Side-chain requirements of a nanobody against an ArsR-type helix-turn-helix domain

The site on this HTH ArsR-type domain-containing protein, from an unclassified Bacillota bacterium, posed a mixed chemical problem. A largely helical surface placed aromatic rings beside both acidic and basic groups, so a binder had to cover nonpolar area while accommodating charges of either sign. All structures and outcomes described here were computed, and none was measured.

Target sequence: MELEPWEYFAFRLLGNPARFQMLRALKQTPMTSREMAKNLELHLGAVSRDVSNMQDAGLLNIEFYNGCRRYSVNEQSLQILARHILDLCQESGET

Starting nanobody: EVQLVESGGGVVQPGGSLRLSCAASGSISDIRGMAWYRQAPGKQRELVALIMNAGNIDSADSVKGRFTISRVNAKDTVYLQMNSLRPEDTALYYCYMHEIIDNVIKEYWGQGTLVTVSS

Residues were numbered sequentially along each chain, not by an antibody scheme. Every mutation was in the binder, and each candidate was built from and compared with the best design so far, the incumbent.

The first candidate changed methionine 52 to isoleucine and asparagine 53 to serine in CDR2, and glutamate 107 to serine in CDR3. The methionine had packed on target Phe9 and Asp56, the asparagine's backbone had bonded to that aspartate, and the glutamate had lain against target Trp6 and the like-charged Glu4. The candidate ranked about level with the start, which remained the incumbent. Binder Ile52 added contact with target Asn53, the backbone bond survived, and binder Ser107 hydrogen-bonded to Glu4. Lost contacts, with Trp6 and between binder Tyr37 and the target backbone, may have offset these additions.

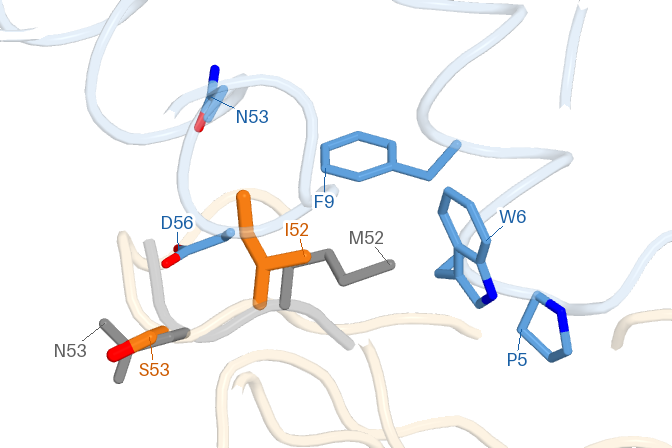
Methionine 52 to isoleucine and asparagine 53 to serine near target Phe9, Asn53 and Asp56, with old side chains gray, new ones orange and target residues blue. These views use one predicted model apiece and draw its polar contacts as dashes; some don't hold up in repeat predictions, and the text doesn't count them.

Next came arginine 32 to lysine in CDR1, with leucine 50 to lysine and aspartate 58 to asparagine in CDR2. The arginine had formed a salt bridge with target Asp56, the leucine had packed on target Tyr8, and the aspartate had bonded to target Tyr8 and Arg12. The predicted loss was large, and the model could not place the binder reliably. Disturbing the salt bridges while putting a charge against an aromatic ring was a plausible cause.

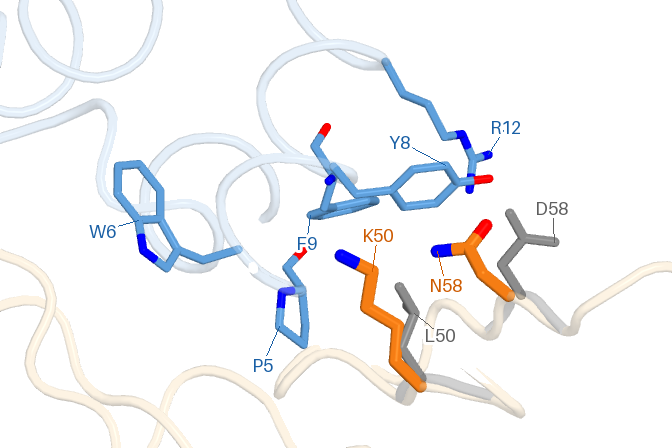
Aspartate 58 to asparagine and leucine 50 to lysine, laid onto the earlier pose near target Tyr8, Phe9 and Arg12.

Two CDR3 mutations followed, isoleucine 105 to valine and glutamate 107 to glutamine. Both old residues had touched target Trp6, with the isoleucine also reaching target Gly58 and the glutamate target Glu4. This candidate was a better predicted binder and became the incumbent. Binder Val105 stayed on Trp6, while binder Ile100 took up the Gly58 contact. Glutamine probably relieved repulsion from Glu4 while retaining the packing on Trp6 that serine had lacked, although neither mutation was tested alone.

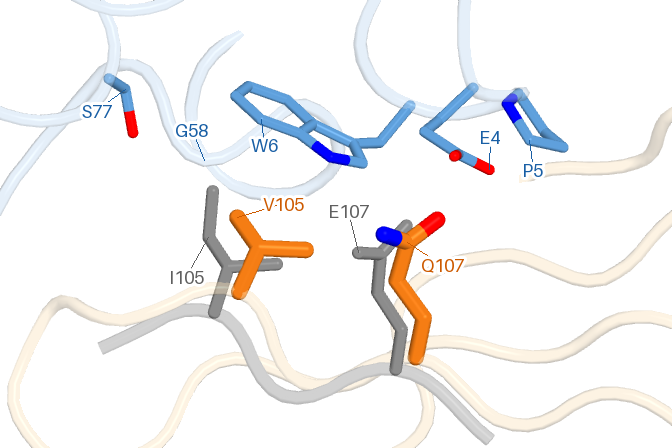
Glutamate 107 to glutamine and isoleucine 105 to valine beside target Glu4, Trp6 and Gly58.

Tyrosine 96 to methionine, at the base of CDR3, was paired with glutamine 107 to glycine. The tyrosine had rested on target Pro5, and the glutamine on target Glu4 and Trp6. The result was far inferior by the score. Methionine still reached Pro5, but glycine made no lasting contact and the binder's framework Trp109 left the proline. Thinner coverage of the target's N-terminal segment likely contributed.

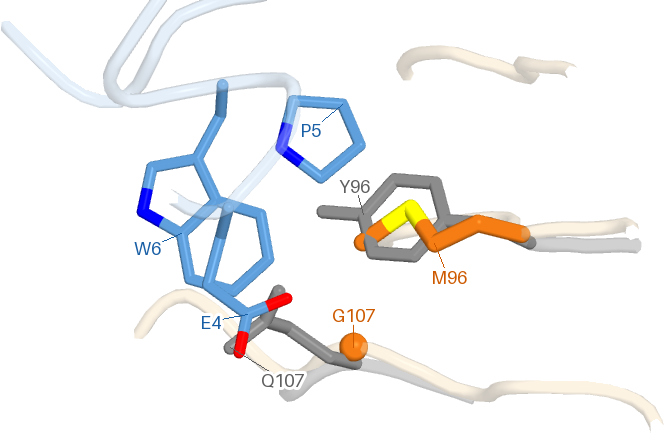
Tyrosine 96 to methionine and glutamine 107 to glycine facing target Glu4, Pro5 and Trp6.

Another candidate combined alanine 54 to methionine in CDR2 with tyrosine 96 to histidine and isoleucine 100 to valine in CDR3. The old side chains had touched target Ser52, Pro5 and Gly58, respectively. It ranked worse. Methionine and histidine kept the same partners, but valine only grazed Gly58, and binder Trp109 again lost Pro5. New contacts elsewhere in CDR2 apparently did not compensate.

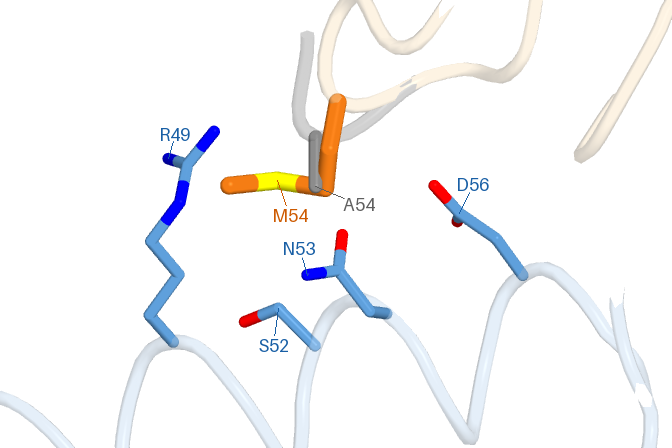
Alanine 54 to methionine near target Ser52, Asn53 and Asp56.

CDR3 then received tyrosine 96 to asparagine, histidine 98 to proline and glutamine 107 to histidine. These positions had covered target Glu4, Pro5 and Trp6, and the original histidine had also bonded to the backbone of target Asp56. By the model, the candidate was much less likely to bind, and no dependable pose emerged. Proline could not supply that hydrogen bond and may have distorted the loop.

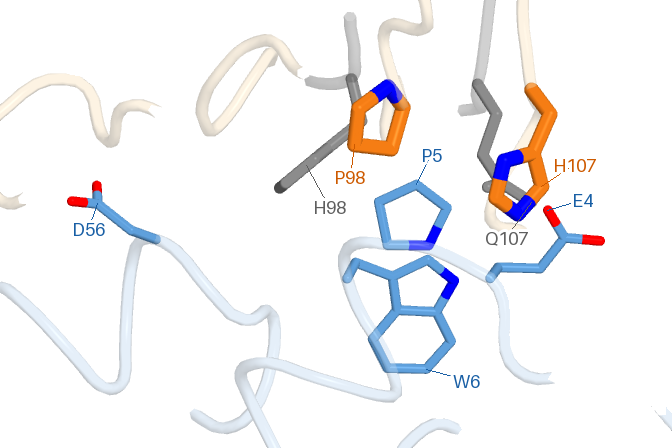
Glutamine 107 to histidine and histidine 98 to proline, laid onto the earlier pose near target Glu4, Trp6 and Asp56.

Histidine 98 to phenylalanine and valine 105 to arginine replaced residues that had both packed on target Trp6. The candidate ranked far worse. Both newcomers retained that packing, and the arginine added hydrogen bonds to target Ser77 and the backbone of Ala57 and Gly58. However, the histidine's hydrogen bond disappeared, as did contacts made by binder Ile100, Asn103 and Gln107, suggesting that the bulkier pair had shifted CDR3.

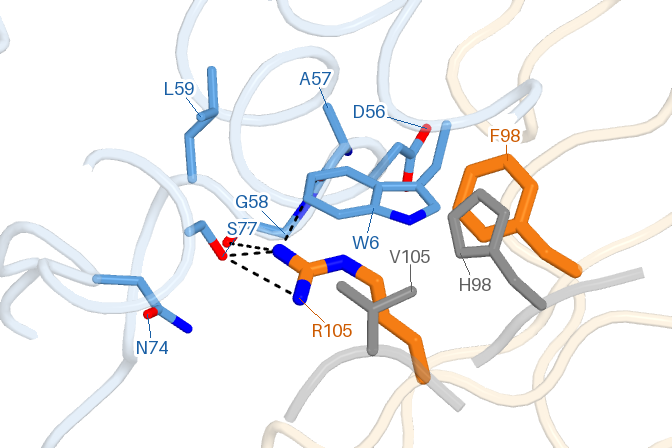
Valine 105 to arginine and histidine 98 to phenylalanine among target Trp6, Asp56, Gly58 and Ser77.

In CDR2, leucine 50 to valine accompanied asparagine 53 to glutamate and alanine 54 to asparagine. The leucine had packed on target Tyr8 and the alanine on target Ser52, while the backbone at positions 53 and 54 had bonded to target Asp56. A large predicted loss followed. Valine traded Tyr8 for target Phe9, and the new asparagine bonded to target Ser52 and Asn53. The backbone bonds persisted, but the glutamate brought a negative charge close to Asp56, a likely penalty.

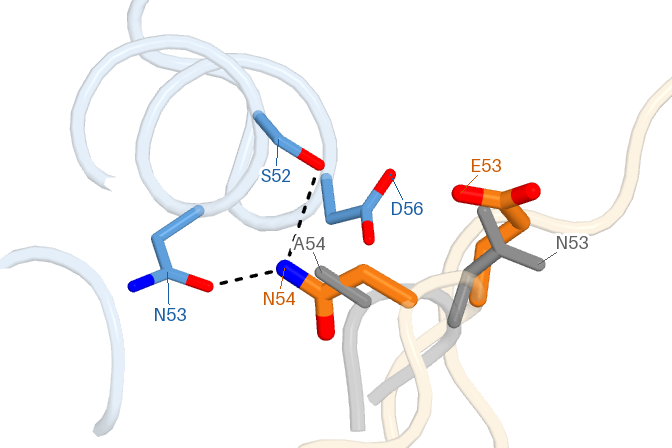
Alanine 54 to asparagine and asparagine 53 to glutamate beside target Ser52, Asn53 and Asp56.

Arginine 32 to lysine returned, now with tyrosine 96 to tryptophan. The old residues had engaged target Asp56 and Pro5, respectively. This was a poorer predicted binder. Tryptophan reached target Trp6 as well as Pro5, but binder Gln107 lost its Trp6 contact. Lysine touched Asp56 without forming the salt bridge, suggesting that positive charge alone could not replace arginine's reach and geometry.

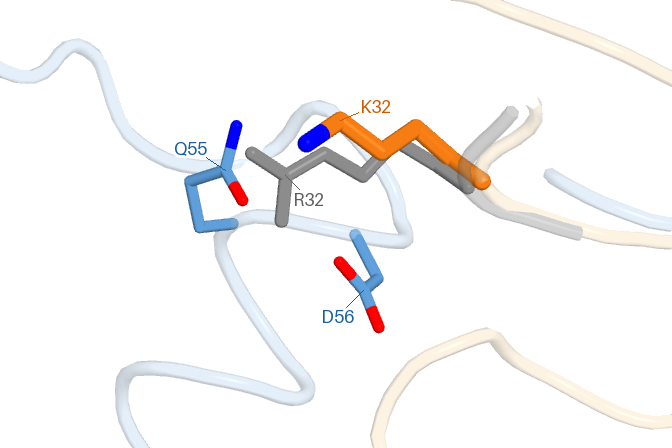
Arginine 32 to lysine near target Gln55 and Asp56.

The same salt-bridging and proline-covering positions were altered by arginine 32 to glycine and tyrosine 96 to leucine. The candidate was greatly inferior by the score, and its placement was uncertain. It had lost both the counter-charge for target Asp56 and a ring against target Pro5, and either could have mattered.

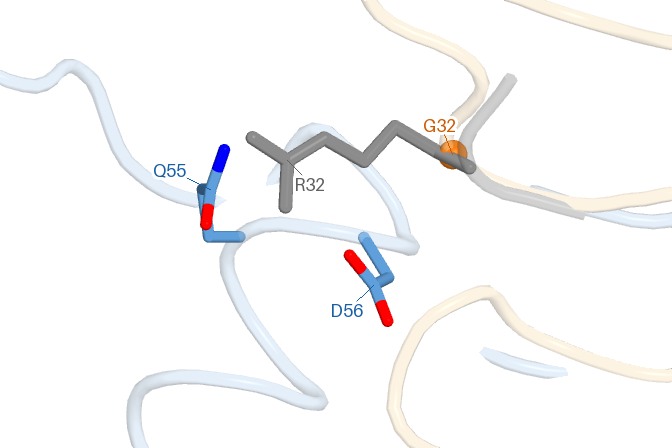
Arginine 32 to glycine near target Gln55 and Asp56.

Methionine 52 to leucine and asparagine 56 to aspartate in CDR2 were combined with lysine 106 to arginine in CDR3. Both CDR2 residues had touched target Phe9, the methionine also met target Asp56, and the lysine had no stable partner. The model judged this candidate more likely to bind, and all three mutations were carried forward. The binder's new Asp56 formed a salt bridge with target Arg12 and a backbone bond to target Asn53. Binder Leu52 kept the methionine's contacts and added target Asn53, while Arg106 remained unengaged. Binder Leu50 gained target Phe9 and binder Tyr96 bonded to the target's Trp6 backbone, although binder Asp58 lost its bond to target Tyr8. The added charge pairing and closer packing probably helped, but their shares could not be separated.

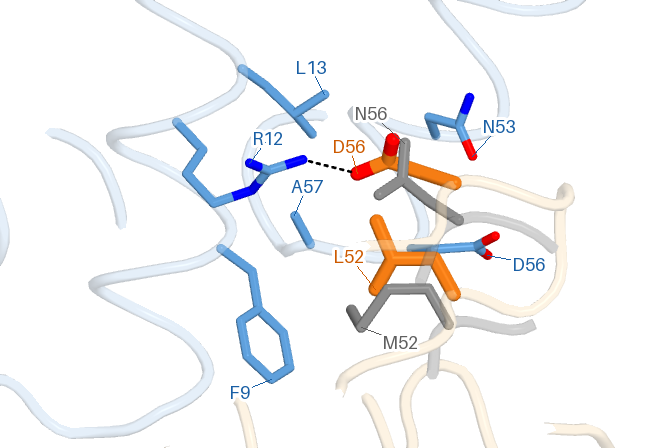
Methionine 52 to leucine and asparagine 56 to aspartate with target Phe9, Arg12, Asn53 and Asp56.

The new incumbent received leucine 52 to isoleucine, tyrosine 96 to leucine and valine 105 to leucine. The old leucine had bridged target Phe9, Asn53 and Asp56, the tyrosine had engaged target Pro5, Trp6 and Phe9, and the valine had touched Trp6. The candidate ranked much worse and gave no trustworthy pose. Because isoleucine 52 had appeared earlier without a net loss, the CDR3 mutations were the likelier cause.

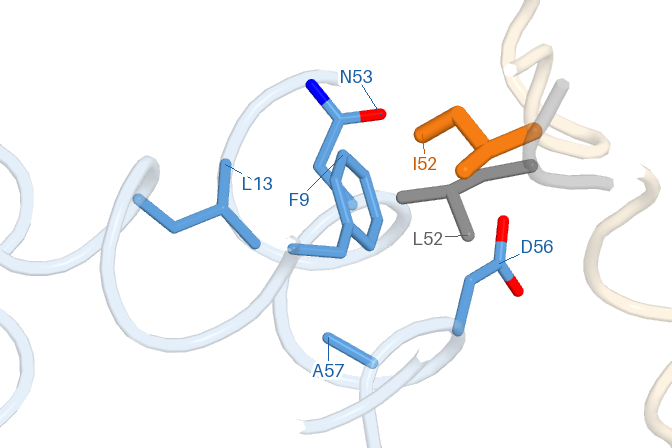
Leucine 52 to isoleucine near target Phe9, Asn53 and Asp56.

Aspartate 56 to tyrosine and aspartate 58 to proline replaced the binder's salt-bridge partners for target Arg12. The outcome was a predicted loss. Both new residues packed on Arg12, and the tyrosine also reached target Leu13, but this packing apparently could not substitute for charge pairing.

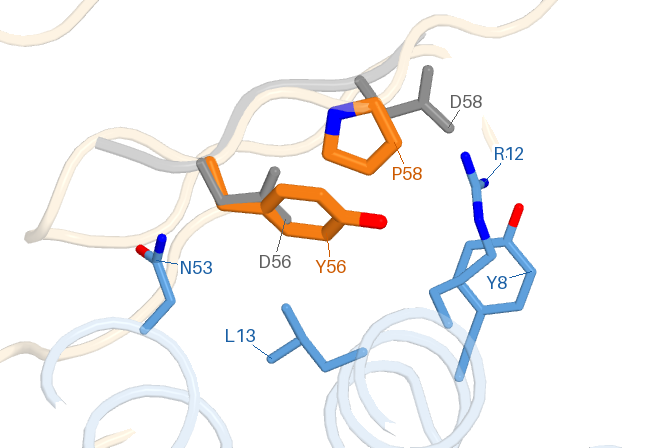
Aspartate 56 to tyrosine and aspartate 58 to proline around target Tyr8, Arg12 and Leu13.

Leucine 50 to isoleucine, leucine 52 to threonine and glycine 55 to leucine were then introduced in CDR2. The original leucines had covered target Tyr8 and Phe9, and the glycine had brushed target Asn53. The candidate was a far poorer predicted binder. Isoleucine added target Arg12 and threonine bonded to target Asp56, but the new leucine found no steady partner. Binder residues 52, 54 and 56 lost interactions with target Asn53, and binder Tyr96 left Phe9. Branching near the backbone, or the loss of a flexible glycine, may have reshaped the loop.

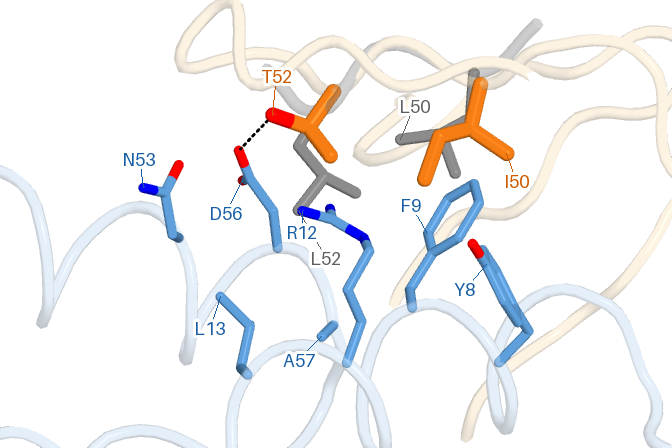
Leucine 52 to threonine and leucine 50 to isoleucine against target Tyr8, Phe9, Arg12 and Asp56.

Arginine 32 to phenylalanine came with tyrosine 96 to phenylalanine and valine 104 to alanine. The arginine had paired with target Asp56, the tyrosine had bonded to the target's Trp6 backbone, and the valine had lightly touched target Gln76. By the score, the result was markedly inferior. Binder Phe96 still packed on target Pro5 and Phe9 but lacked the bonding hydroxyl, Phe32 only skimmed Asp56, and Ala104 made no steady contact. Binder Asn103 also lost its bond to target Asn61. These polar losses probably outweighed new contacts from binder Ala35 and Gln107.

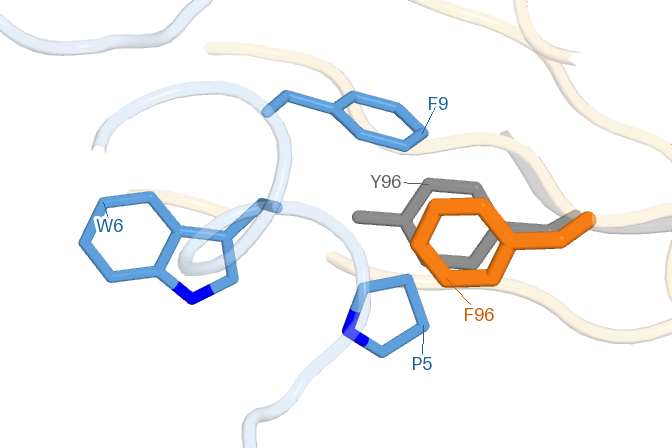
Tyrosine 96 to phenylalanine beside target Pro5, Trp6 and Phe9.

Asparagine 53 to leucine was tested with isoleucine 100 to serine. The asparagine had bonded to target Asp56 through its backbone, and the isoleucine had made only glancing contacts around target Gly58. The candidate ranked worse. The backbone bond remained, serine lay loosely near target Asn61 and Asn74, and binder Asn103 stopped packing on Asn61. These small changes did not clearly explain the result.

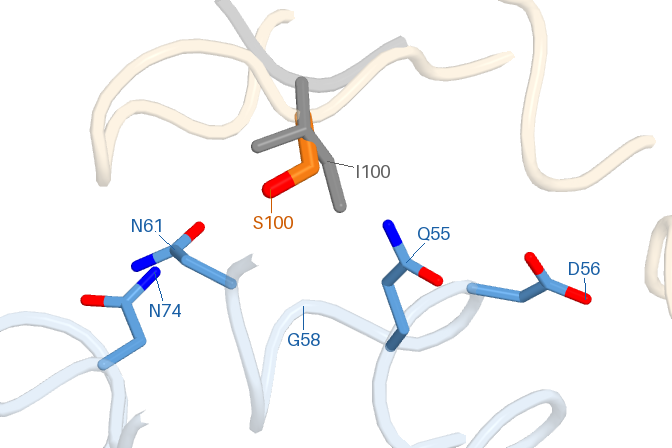
Isoleucine 100 to serine near target Gly58, Asn61 and Asn74.

The best design overall carried methionine 52 to leucine, asparagine 56 to aspartate, isoleucine 105 to valine, lysine 106 to arginine and glutamate 107 to glutamine. It ranked far better than the start, and its predicted interface was moderately confident.

Final nanobody: EVQLVESGGGVVQPGGSLRLSCAASGSISDIRGMAWYRQAPGKQRELVALILNAGDIDSADSVKGRFTISRVNAKDTVYLQMNSLRPEDTALYYCYMHEIIDNVVRQYWGQGTLVTVSS

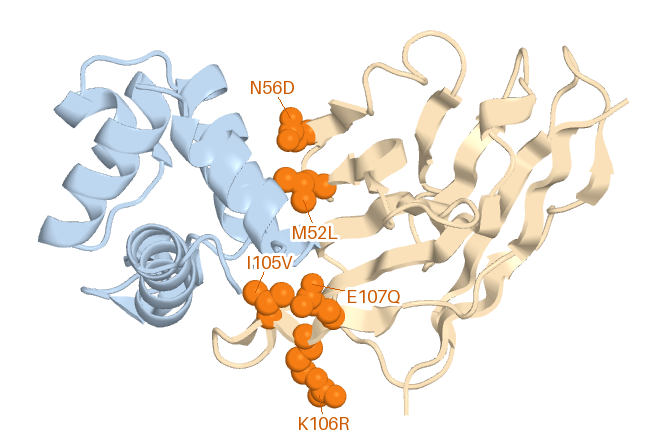
The final complex, with the target pale blue, the binder pale orange and side chains that differ from the start as orange spheres.

Because mutations were always tested in groups, the preferences at individual positions remained inferences. The predictions favored matching the target's charges, with binder Arg32 against target Asp56, binder Asp56 and Asp58 against target Arg12, and a neutral Gln107 beside target Glu4. They favored binder Leu50 and Leu52 over target Tyr8 and Phe9, binder Tyr96 on target Pro5 and Phe9, and binder His98 and a compact Val105 on target Trp6. The tyrosine and histidine each combined ring packing with a hydrogen bond to the target backbone. Further support came from the backbone of binder residues 53 and 54 at target Asp56, and from binder Asn103 at target Asn61 and Asn74. The changes to avoid, by the model, were placing acids beside the target's acids, trading salt bridges for packing, enlarging position 105, and replacing binder Arg32, Leu50, Tyr96 or His98, since every candidate that altered one of those residues ranked worse.